Q: The target is a methyltransferase FkbM domain-containing protein from Nostocales: MFHKYNYDLVRHPIADLAFMSYGINKVFDVGANVGQYAERQISLGYTGQIISFEPISSVFTELEKNARSYTKWKVLNCGLGNYDGEAVINISKSSEFSSLLKPTPFLNQMYPNSVSTVQEKIKIHKFDSLFNEYYQPGDKVFLKIDTEGYEKDVLAGAINSLEHISGLQLELSFKEHYQGELLFMNMVNFLLEKGFTLVALTPLYHNLKSGNILKADGIFWRL

The starting design is a 63-residue minibinder: MRAEKFETEKYELYAAEQLDYVQVAVVDKKTNDLKLFYYGEEYLTVDFSDIVKEVLEKLKEME

Folding the sequences together gives this model.
């Protein structure tokens, strides 16, 4: 037996190039940060509409600045969740760990910069409450969610819109990093029941001692 | 592009075809630990059930 099953992988371009094959013309970028996901799709040839959501005001200011160069790129200073209203987001020492959920002791011990330091009041909306403003029949929609444990709540607020989503990408957790976040098997089973198929998993974070994968990006399509 | 879920008593397995390889993701149902297996271009024409069988044999050897 001389087949290979350990490779160096070109993770990045393969997953993103599927947009052309599926004809994606509308991207919702939830938890956009400074817009790096959207900028990457544009640099790889995406020419459709982008709607980005970023709840933290200081981060949103930079997102808004970056979005000025693209007329098809709209940005909103809000988070998405399972209701319309206000919420309080926990801002960590390193902002990439900021979340609407509180960090667990595991996350704080593994990454001390994940410790929450300040809070900010933010606007929050259901995806369902906003979807019809941006959706036209015939659109091929991709939904990207990167909300540090709040993915299940974003999806709960999107229940009525999911049937119109062609593909989605979200971070999947294999250990609880934020209190109450949904883990891999339950999240994947939910999406499978909604008609999506898991087509790619890209590791993001590892336990530095054991090597176990703690989080991965999952890409799902309706096949 | 092919993608398919497999399940055993111990594992959930997700096989998916990429541009020039097949990825098999394996999640232990008890521990939630993820392992990834990658099969090169020559496996793009191989039935996923055969690839998964090979992955399961490898997993048994690692125990």
């Amino acid at each position: 037996m001389f087949h290979k099953y350990n490779y160096d992988l070109v993770r990045h371009p393969i997953a993103d190039l599927a947009f052309m094959s599926y004809g994606i013309n509308k991207v919702f970028d939830v938890g956009a940060n400074v817009g790096q996901y959207a900028e990457r799709q544009i640099s790889l040839g995406y020419t459709g509409q982008i709607i980005s959501f970023e709840p933290i005001s200081s981060v949103f200011t930079e997102l808004e600045k970056n979005a000025r160069s693209y007329t098809k790129w709209k940005v909103l200073n809000c988070g998405l969740g399972n209701y319309d209203g206000e919420a309080v987001i926990n801002i960590s020492k390193s902002s990439e760990f900021s979340s609407l959920l509180k960090p667990t002791p595991f996350l704080n011990q593994m990454y001390p910069n994940s410790v929450s330091t300040v809070q900010e009041k933010i606007k929050i909306h259901k995806f369902d409450s906003l979807f019809n403003e941006y959706y036209q029949p015939g659109d091929k929609v991709f939904l990207k969610i990167d909300t540090e444990g709040y993915e299940k709540d974003v999806l709960a607020g999107a229940i009525n819109s999911l049937e119109h989503i062609s593909g989605l990408q979200l971070e999947l957790s294999f250990k609880e990093h934020y209190q109450g976040e949904l883990l891999f098997m339950n999240m994947v089973n939910f999406l499978l029941e909604k008609g999506f198929t898991l087509v790619a998993l890209t590791p993001l974070y590892h336990n530095l001692k054991s090597g176990n994968i703690l989080k991965a990006d999952g890409i799902f399509w309706r096949l | 592009m092919r993608a398919e879920k497999f399940e055993t008593e111990k594992y959930e397995l997700y096989a998916a075809e990429q541009l020039d390889y097949v990825q098999v993701a394996v999640v232990d149902k008890k521990t939630n630990d993820l392992k990834l297996f990658y099969y090169g271009e020559e496996y793009l024409t191989v039935d996923f059930s055969d690839i998964v069988k090979e992955v399961l044999e490898k997993l048994k050897e690692m125990e």

What is the site like?

A: It is largely hydrophobic. The target offers F184, M185 and V188 on a helix, L198, V199, L201 and P203 in strand segments, and F174 and I213 in loops, with R11 and I14 on another helix. The binder covers it mainly with strand residues Y14, V27, L34 and L36, while its Q18 and Q23 hydrogen-bond to the target backbone. Every structure and binding effect here is a prediction, presumably a sensible guess, and none is measured.

Q: What does V27F+L36Y+E54I do?

A: The modelled interaction gets much weaker. The binder loses its reliable placement, where V27 lay against target F184 and M185, and L36 against L201, P203 and I213. Helix residue E54 only grazed the target. Reshaping two hydrophobic contacts at once may spoil the fit, but no single mutation can be blamed.

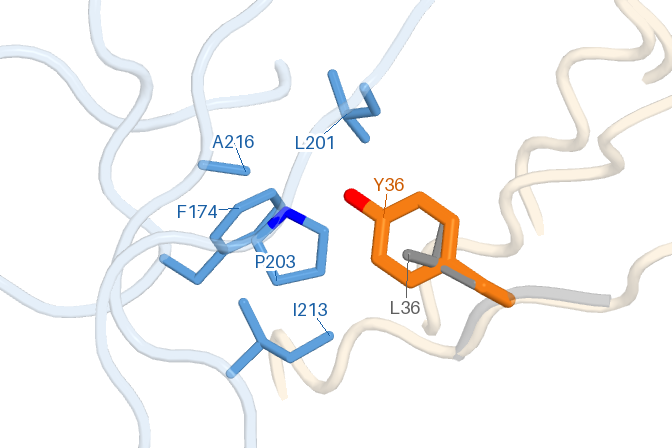
L36Y, overlaid on the earlier pose near target L201, P203 and I213, with the old side chain gray, the new one orange and target residues blue. Throughout, dashed lines are the polar contacts of just the one model drawn; a bond that most other predictions lack is treated as absent in the text.

Q: And L36I+E54L+K58R?

A: Predicted binding is essentially unchanged. Binder I36 keeps target P203 and I213 but lets go of L201, and the two helix positions lose their faint contacts. Elsewhere, binder N32 gains a hydrogen bond to the backbone of target F174. Position 36 seems to accept a similar aliphatic side chain. The starting design stays the running best.

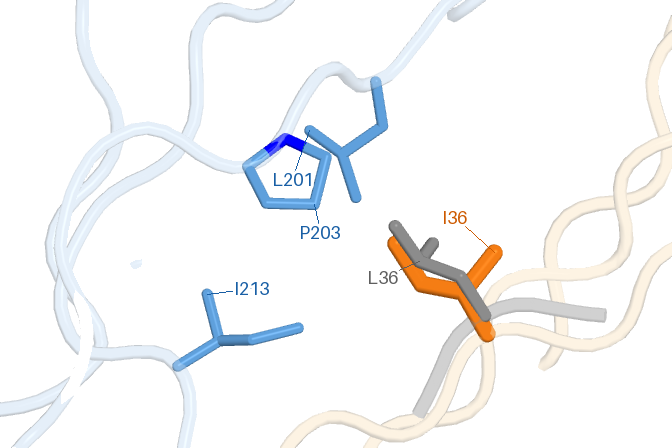
L36I beside target L201, P203 and I213.

Q: How does Y14L+Y21A fare?

A: It weakens the modelled interaction, and the pose becomes uncertain. Binder Y14 rested on target F184, V188 and L198, whereas loop residue Y21 had no lasting contact. Losing the broad ring at 14 is the likelier cause, though the mutations are not separated.

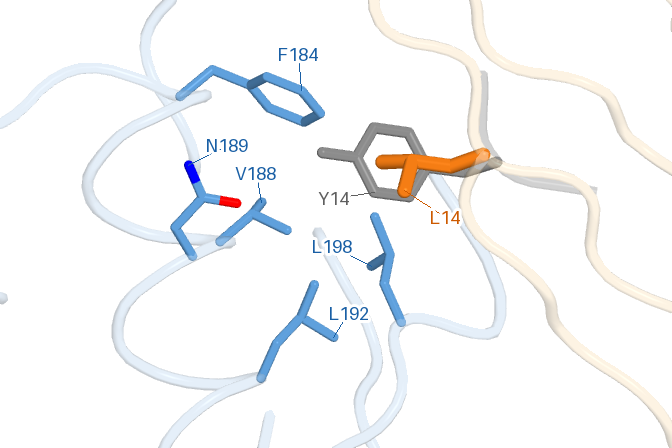
Y14L with target F184, V188 and L198.

Q: What about D47P, in a binder loop?

A: The modelled interaction gets stronger, and this variant becomes the running best. Neither aspartate nor proline holds a contact with the target, so the contacts do not explain the gain. Proline restricts the backbone and may steady the loop.

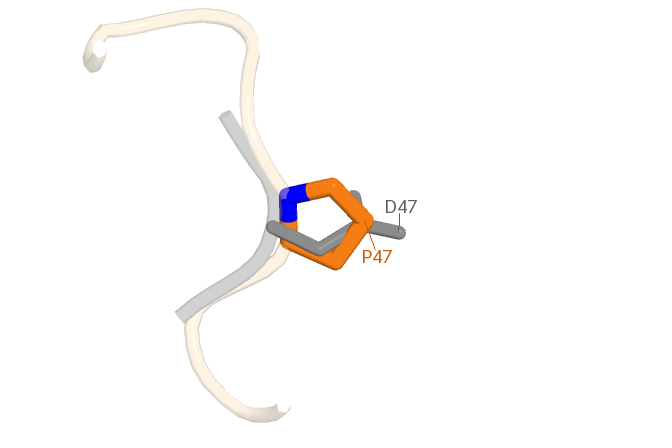
D47P, with no target residue close enough to draw.

Q: With P47 in place, what does E12N+V27F give?

A: A far weaker modelled interaction, so the variant is dropped. Binder E12 and V27, on neighbouring strands, both leaned on target M185, and the new pair yields no dependable pose. Shortening one side chain while enlarging the other may upset that shared contact, but their effects cannot be told apart.

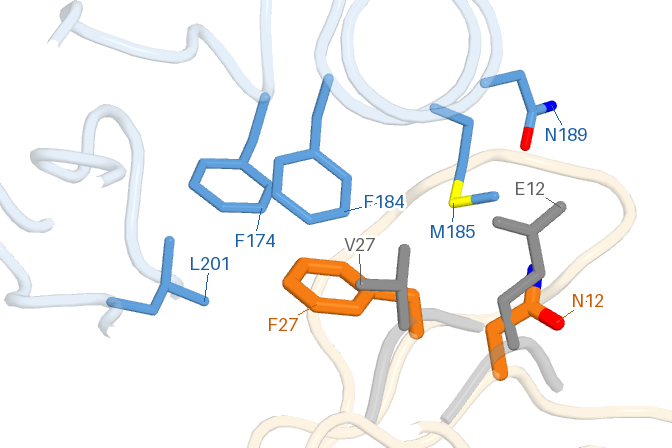
E12N+V27F near target F174, F184, M185 and N189.

Q: And A25W+V27M, both on the third strand?

A: Predicted binding falls sharply. Binder A25 only brushed target L201, next to where V27 met F184 and M185. Tryptophan may need more room than the alanine leaves, although methionine could contribute and the pose is too uncertain to show a clash.

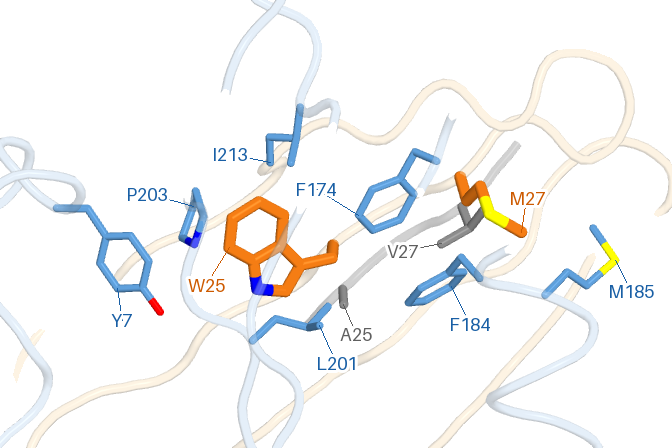
A25W+V27M among target F174, F184, M185 and L201.

Q: What happens with L19F+Y21W+D33Y?

A: The modelled interaction becomes much weaker, with no settled pose. In the running best, binder L19 skims target I14, D33 skims N212, and Y21 has no stable partner. Such light contacts explain little, but adding aromatic bulk at these edges together brings no benefit.

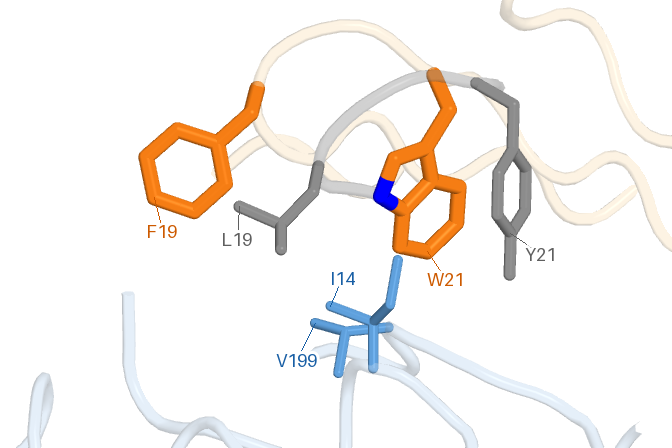
L19F and Y21W, laid onto the earlier pose near target I14 and V199.

Q: What does V27I do alone?

A: It leaves the modelled interaction about as strong as before. Binder I27 touches target F184 and M185, just as valine does. The extra carbon appears to fit without reaching a new partner, and the running best keeps valine.

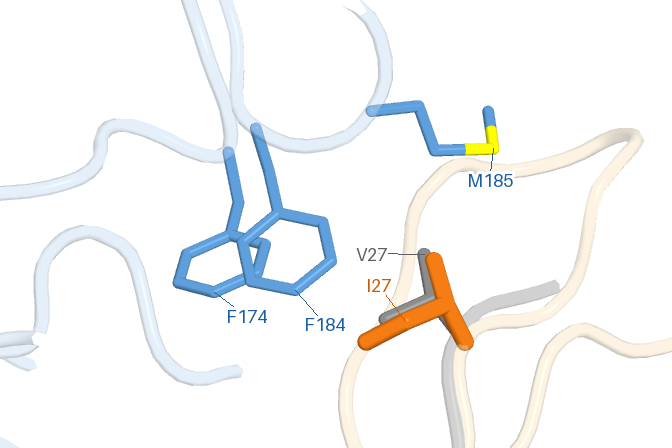
V27I beside target F174, F184 and M185.

Q: And L34I alone, on the fourth strand?

A: The modelled interaction weakens greatly. Binder L34 sat against target F174 and I213, and with isoleucine the binder has no trustworthy placement. The two residues are the same size, but isoleucine branches nearer the backbone, so shape probably matters in these surroundings.

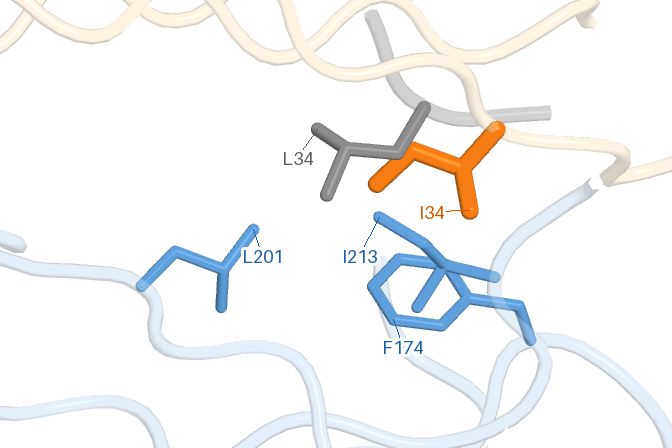
L34I near target F174, L201 and I213.

Q: How about Q23E+D28A+L34F?

A: Predicted binding is far weaker, and the pose is unresolved. Binder Q23 hydrogen-bonded to the backbone of target L201, and glutamate lacks its amide donor. Phenylalanine also adds bulk where L34 met target F174 and I213. Either could hurt, while D28 had only slight contact with target M185.

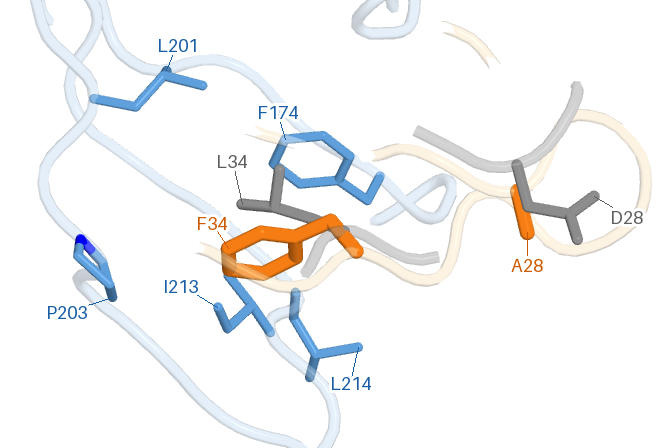
L34F and D28A, superimposed on the earlier pose with target F174, L201 and I213.

Q: What comes of Y14F?

A: There is no real change in the modelled interaction. Binder F14 keeps target F184, V188 and L198 and adds M185, but the pose shifts and binder K5 loses its hydrogen bond to target N189. The gain and loss may cancel, and the hydroxyl looks dispensable. The running best still differs from the start only by D47P.

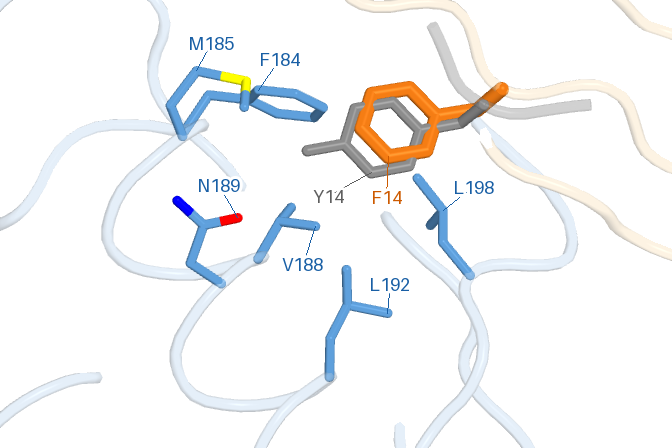
Y14F with target F184, M185, V188 and L198.

Q: And Y21F+V27T+K29F?

A: This variant makes the modelled interaction much weaker and has no clear pose. Threonine resembles valine in shape but brings a hydroxyl to where binder V27 met target F184 and M185, a plausible cost on a nonpolar surface. Binder K29 only grazed M185 and Y21 had no steady partner, yet their mutations cannot be ruled out.

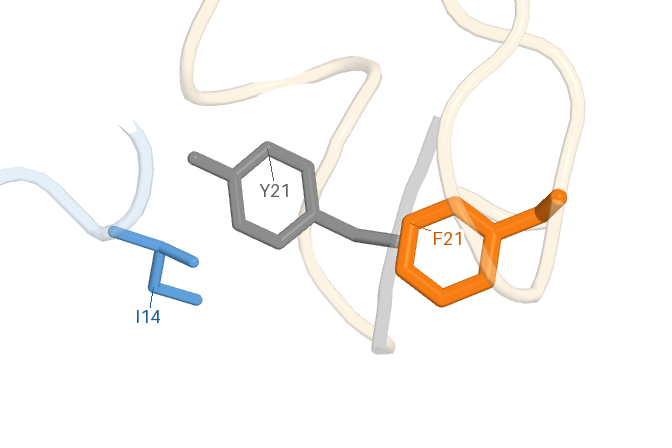
Y21F, placed on the earlier pose near target I14.

Q: What does Y14F+V27F do?

A: The modelled interaction gets much stronger, making this the running best. Binder F27 retains target F184 and M185 and now reaches F174, joining an aromatic cluster. F14 covers target F184, M185, V188 and L198. Again the pose shifts and the hydrogen bond from binder K5 to target N189 goes.

Y14F alone is neutral, so the gain seems to need F27. Yet V27F also appears in much weaker variants that keep Y14. The shift with F14 may make room for the ring, or the other mutations in those variants may be responsible.

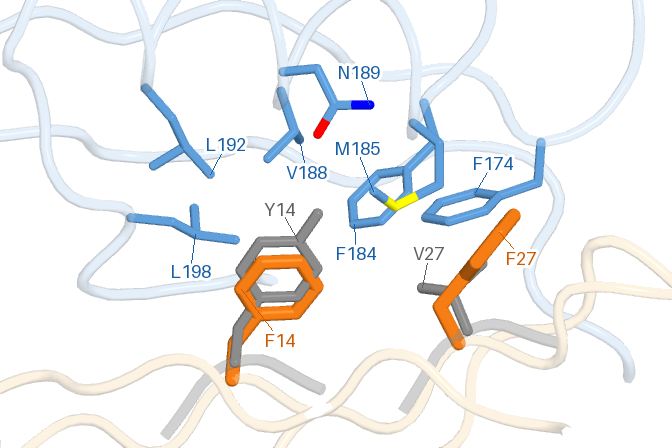
Y14F+V27F among target F174, F184, M185, V188 and L198.

Q: On that background, what about D20Q+Y21W+Y43A?

A: Predicted binding drops steeply, and the placement becomes unreliable. All three are binder loop residues. Y43 lay against target M1 and H3, Y21 brushed R11, and D20 had no persistent contact. Stripping the ring from 43 or enlarging 21 could matter, as could removing a negative charge near the target's arginine.

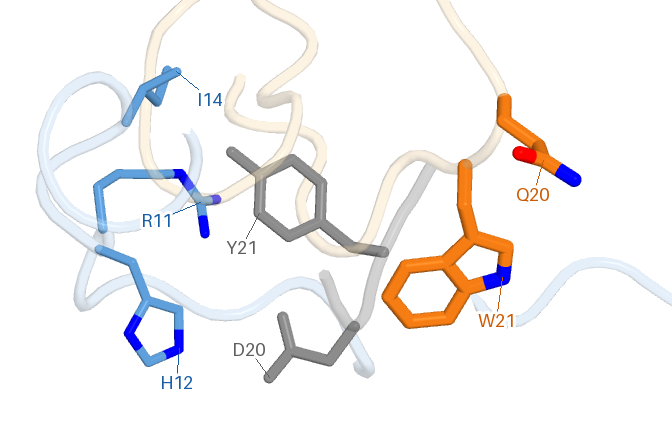
D20Q and Y21W, overlaid on the earlier pose near target R11, H12 and I14.

Q: And E12M+L34I+K53D?

A: This strengthens the modelled interaction, and the variant takes over as the running best. Binder M12 keeps the contact with target M185 using an uncharged side chain, although F14 loses that contact. I34 holds target F174, L201 and I213 and adds F184. Helix position 53 stays clear of the target.

No one mutation can take the credit. Still, L34I is very costly on the earlier background, which suggests that its fit depends on its surroundings, perhaps F27 and the shifted pose.

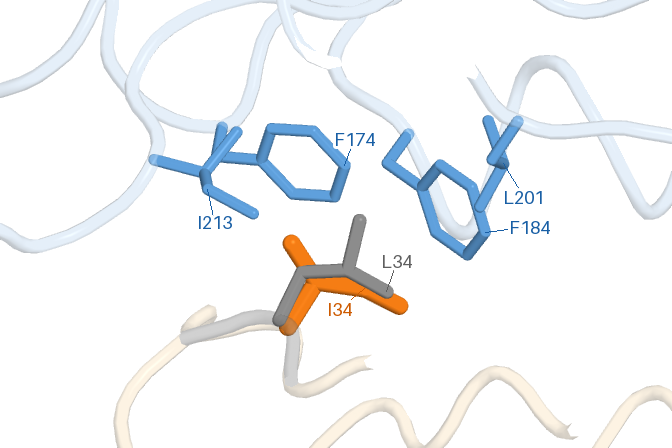
L34I with target F174, F184, L201 and I213.

Q: Which design comes out best overall?

A: The one carrying E12M+Y14F+V27F+L34I+D47P+K53D, with a confidently predicted interface and a much stronger modelled interaction than the start: MRAEKFETEKYMLFAAEQLDYVQVAVFDKKTNDIKLFYYGEEYLTVPFSDIVDEVLEKLKEME

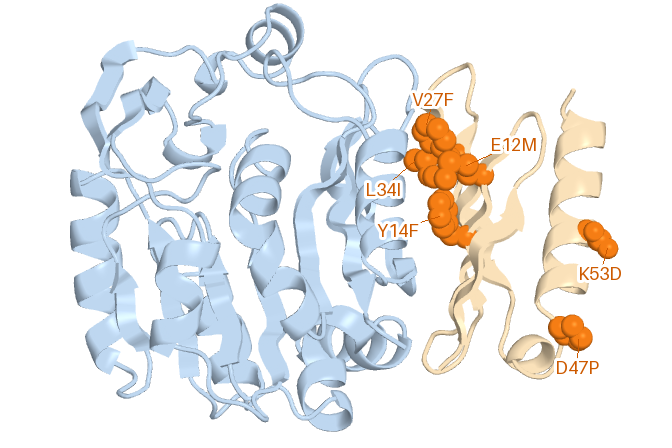
The final complex, with the target pale blue, the binder pale orange and side chains that differ from the start as orange spheres.

Q: What does this target want from a binder?

A: The predictions favor a closely fitted hydrophobic face. Binder position 14 suits an aromatic ring over target F184, V188 and L198, and does best alongside phenylalanine at 27, which meets F174, F184 and M185. Branched aliphatic residues suit 34, against target F174, F184, L201 and I213, and 36, against L201, P203 and I213. Methionine at 12 fits beside target M185, and proline at 47 helps without touching the target.

Around that face, the best model keeps binder Q18 and Q23 hydrogen-bonded to the backbone of target V199 and L201. It also has binder D20 in a salt bridge with target R11, Y21 bonded to the R11 backbone, and D33 bonded to target N212.

The predictions disfavor variants with leucine at 14, threonine at 27, glutamate at 23, tryptophan at 21 or 25, or aromatics at 34 or 36, though each is seen only in combination. Positions 27 and 34 are best judged with their neighbours, since the same mutation appears in both weaker and stronger predicted complexes.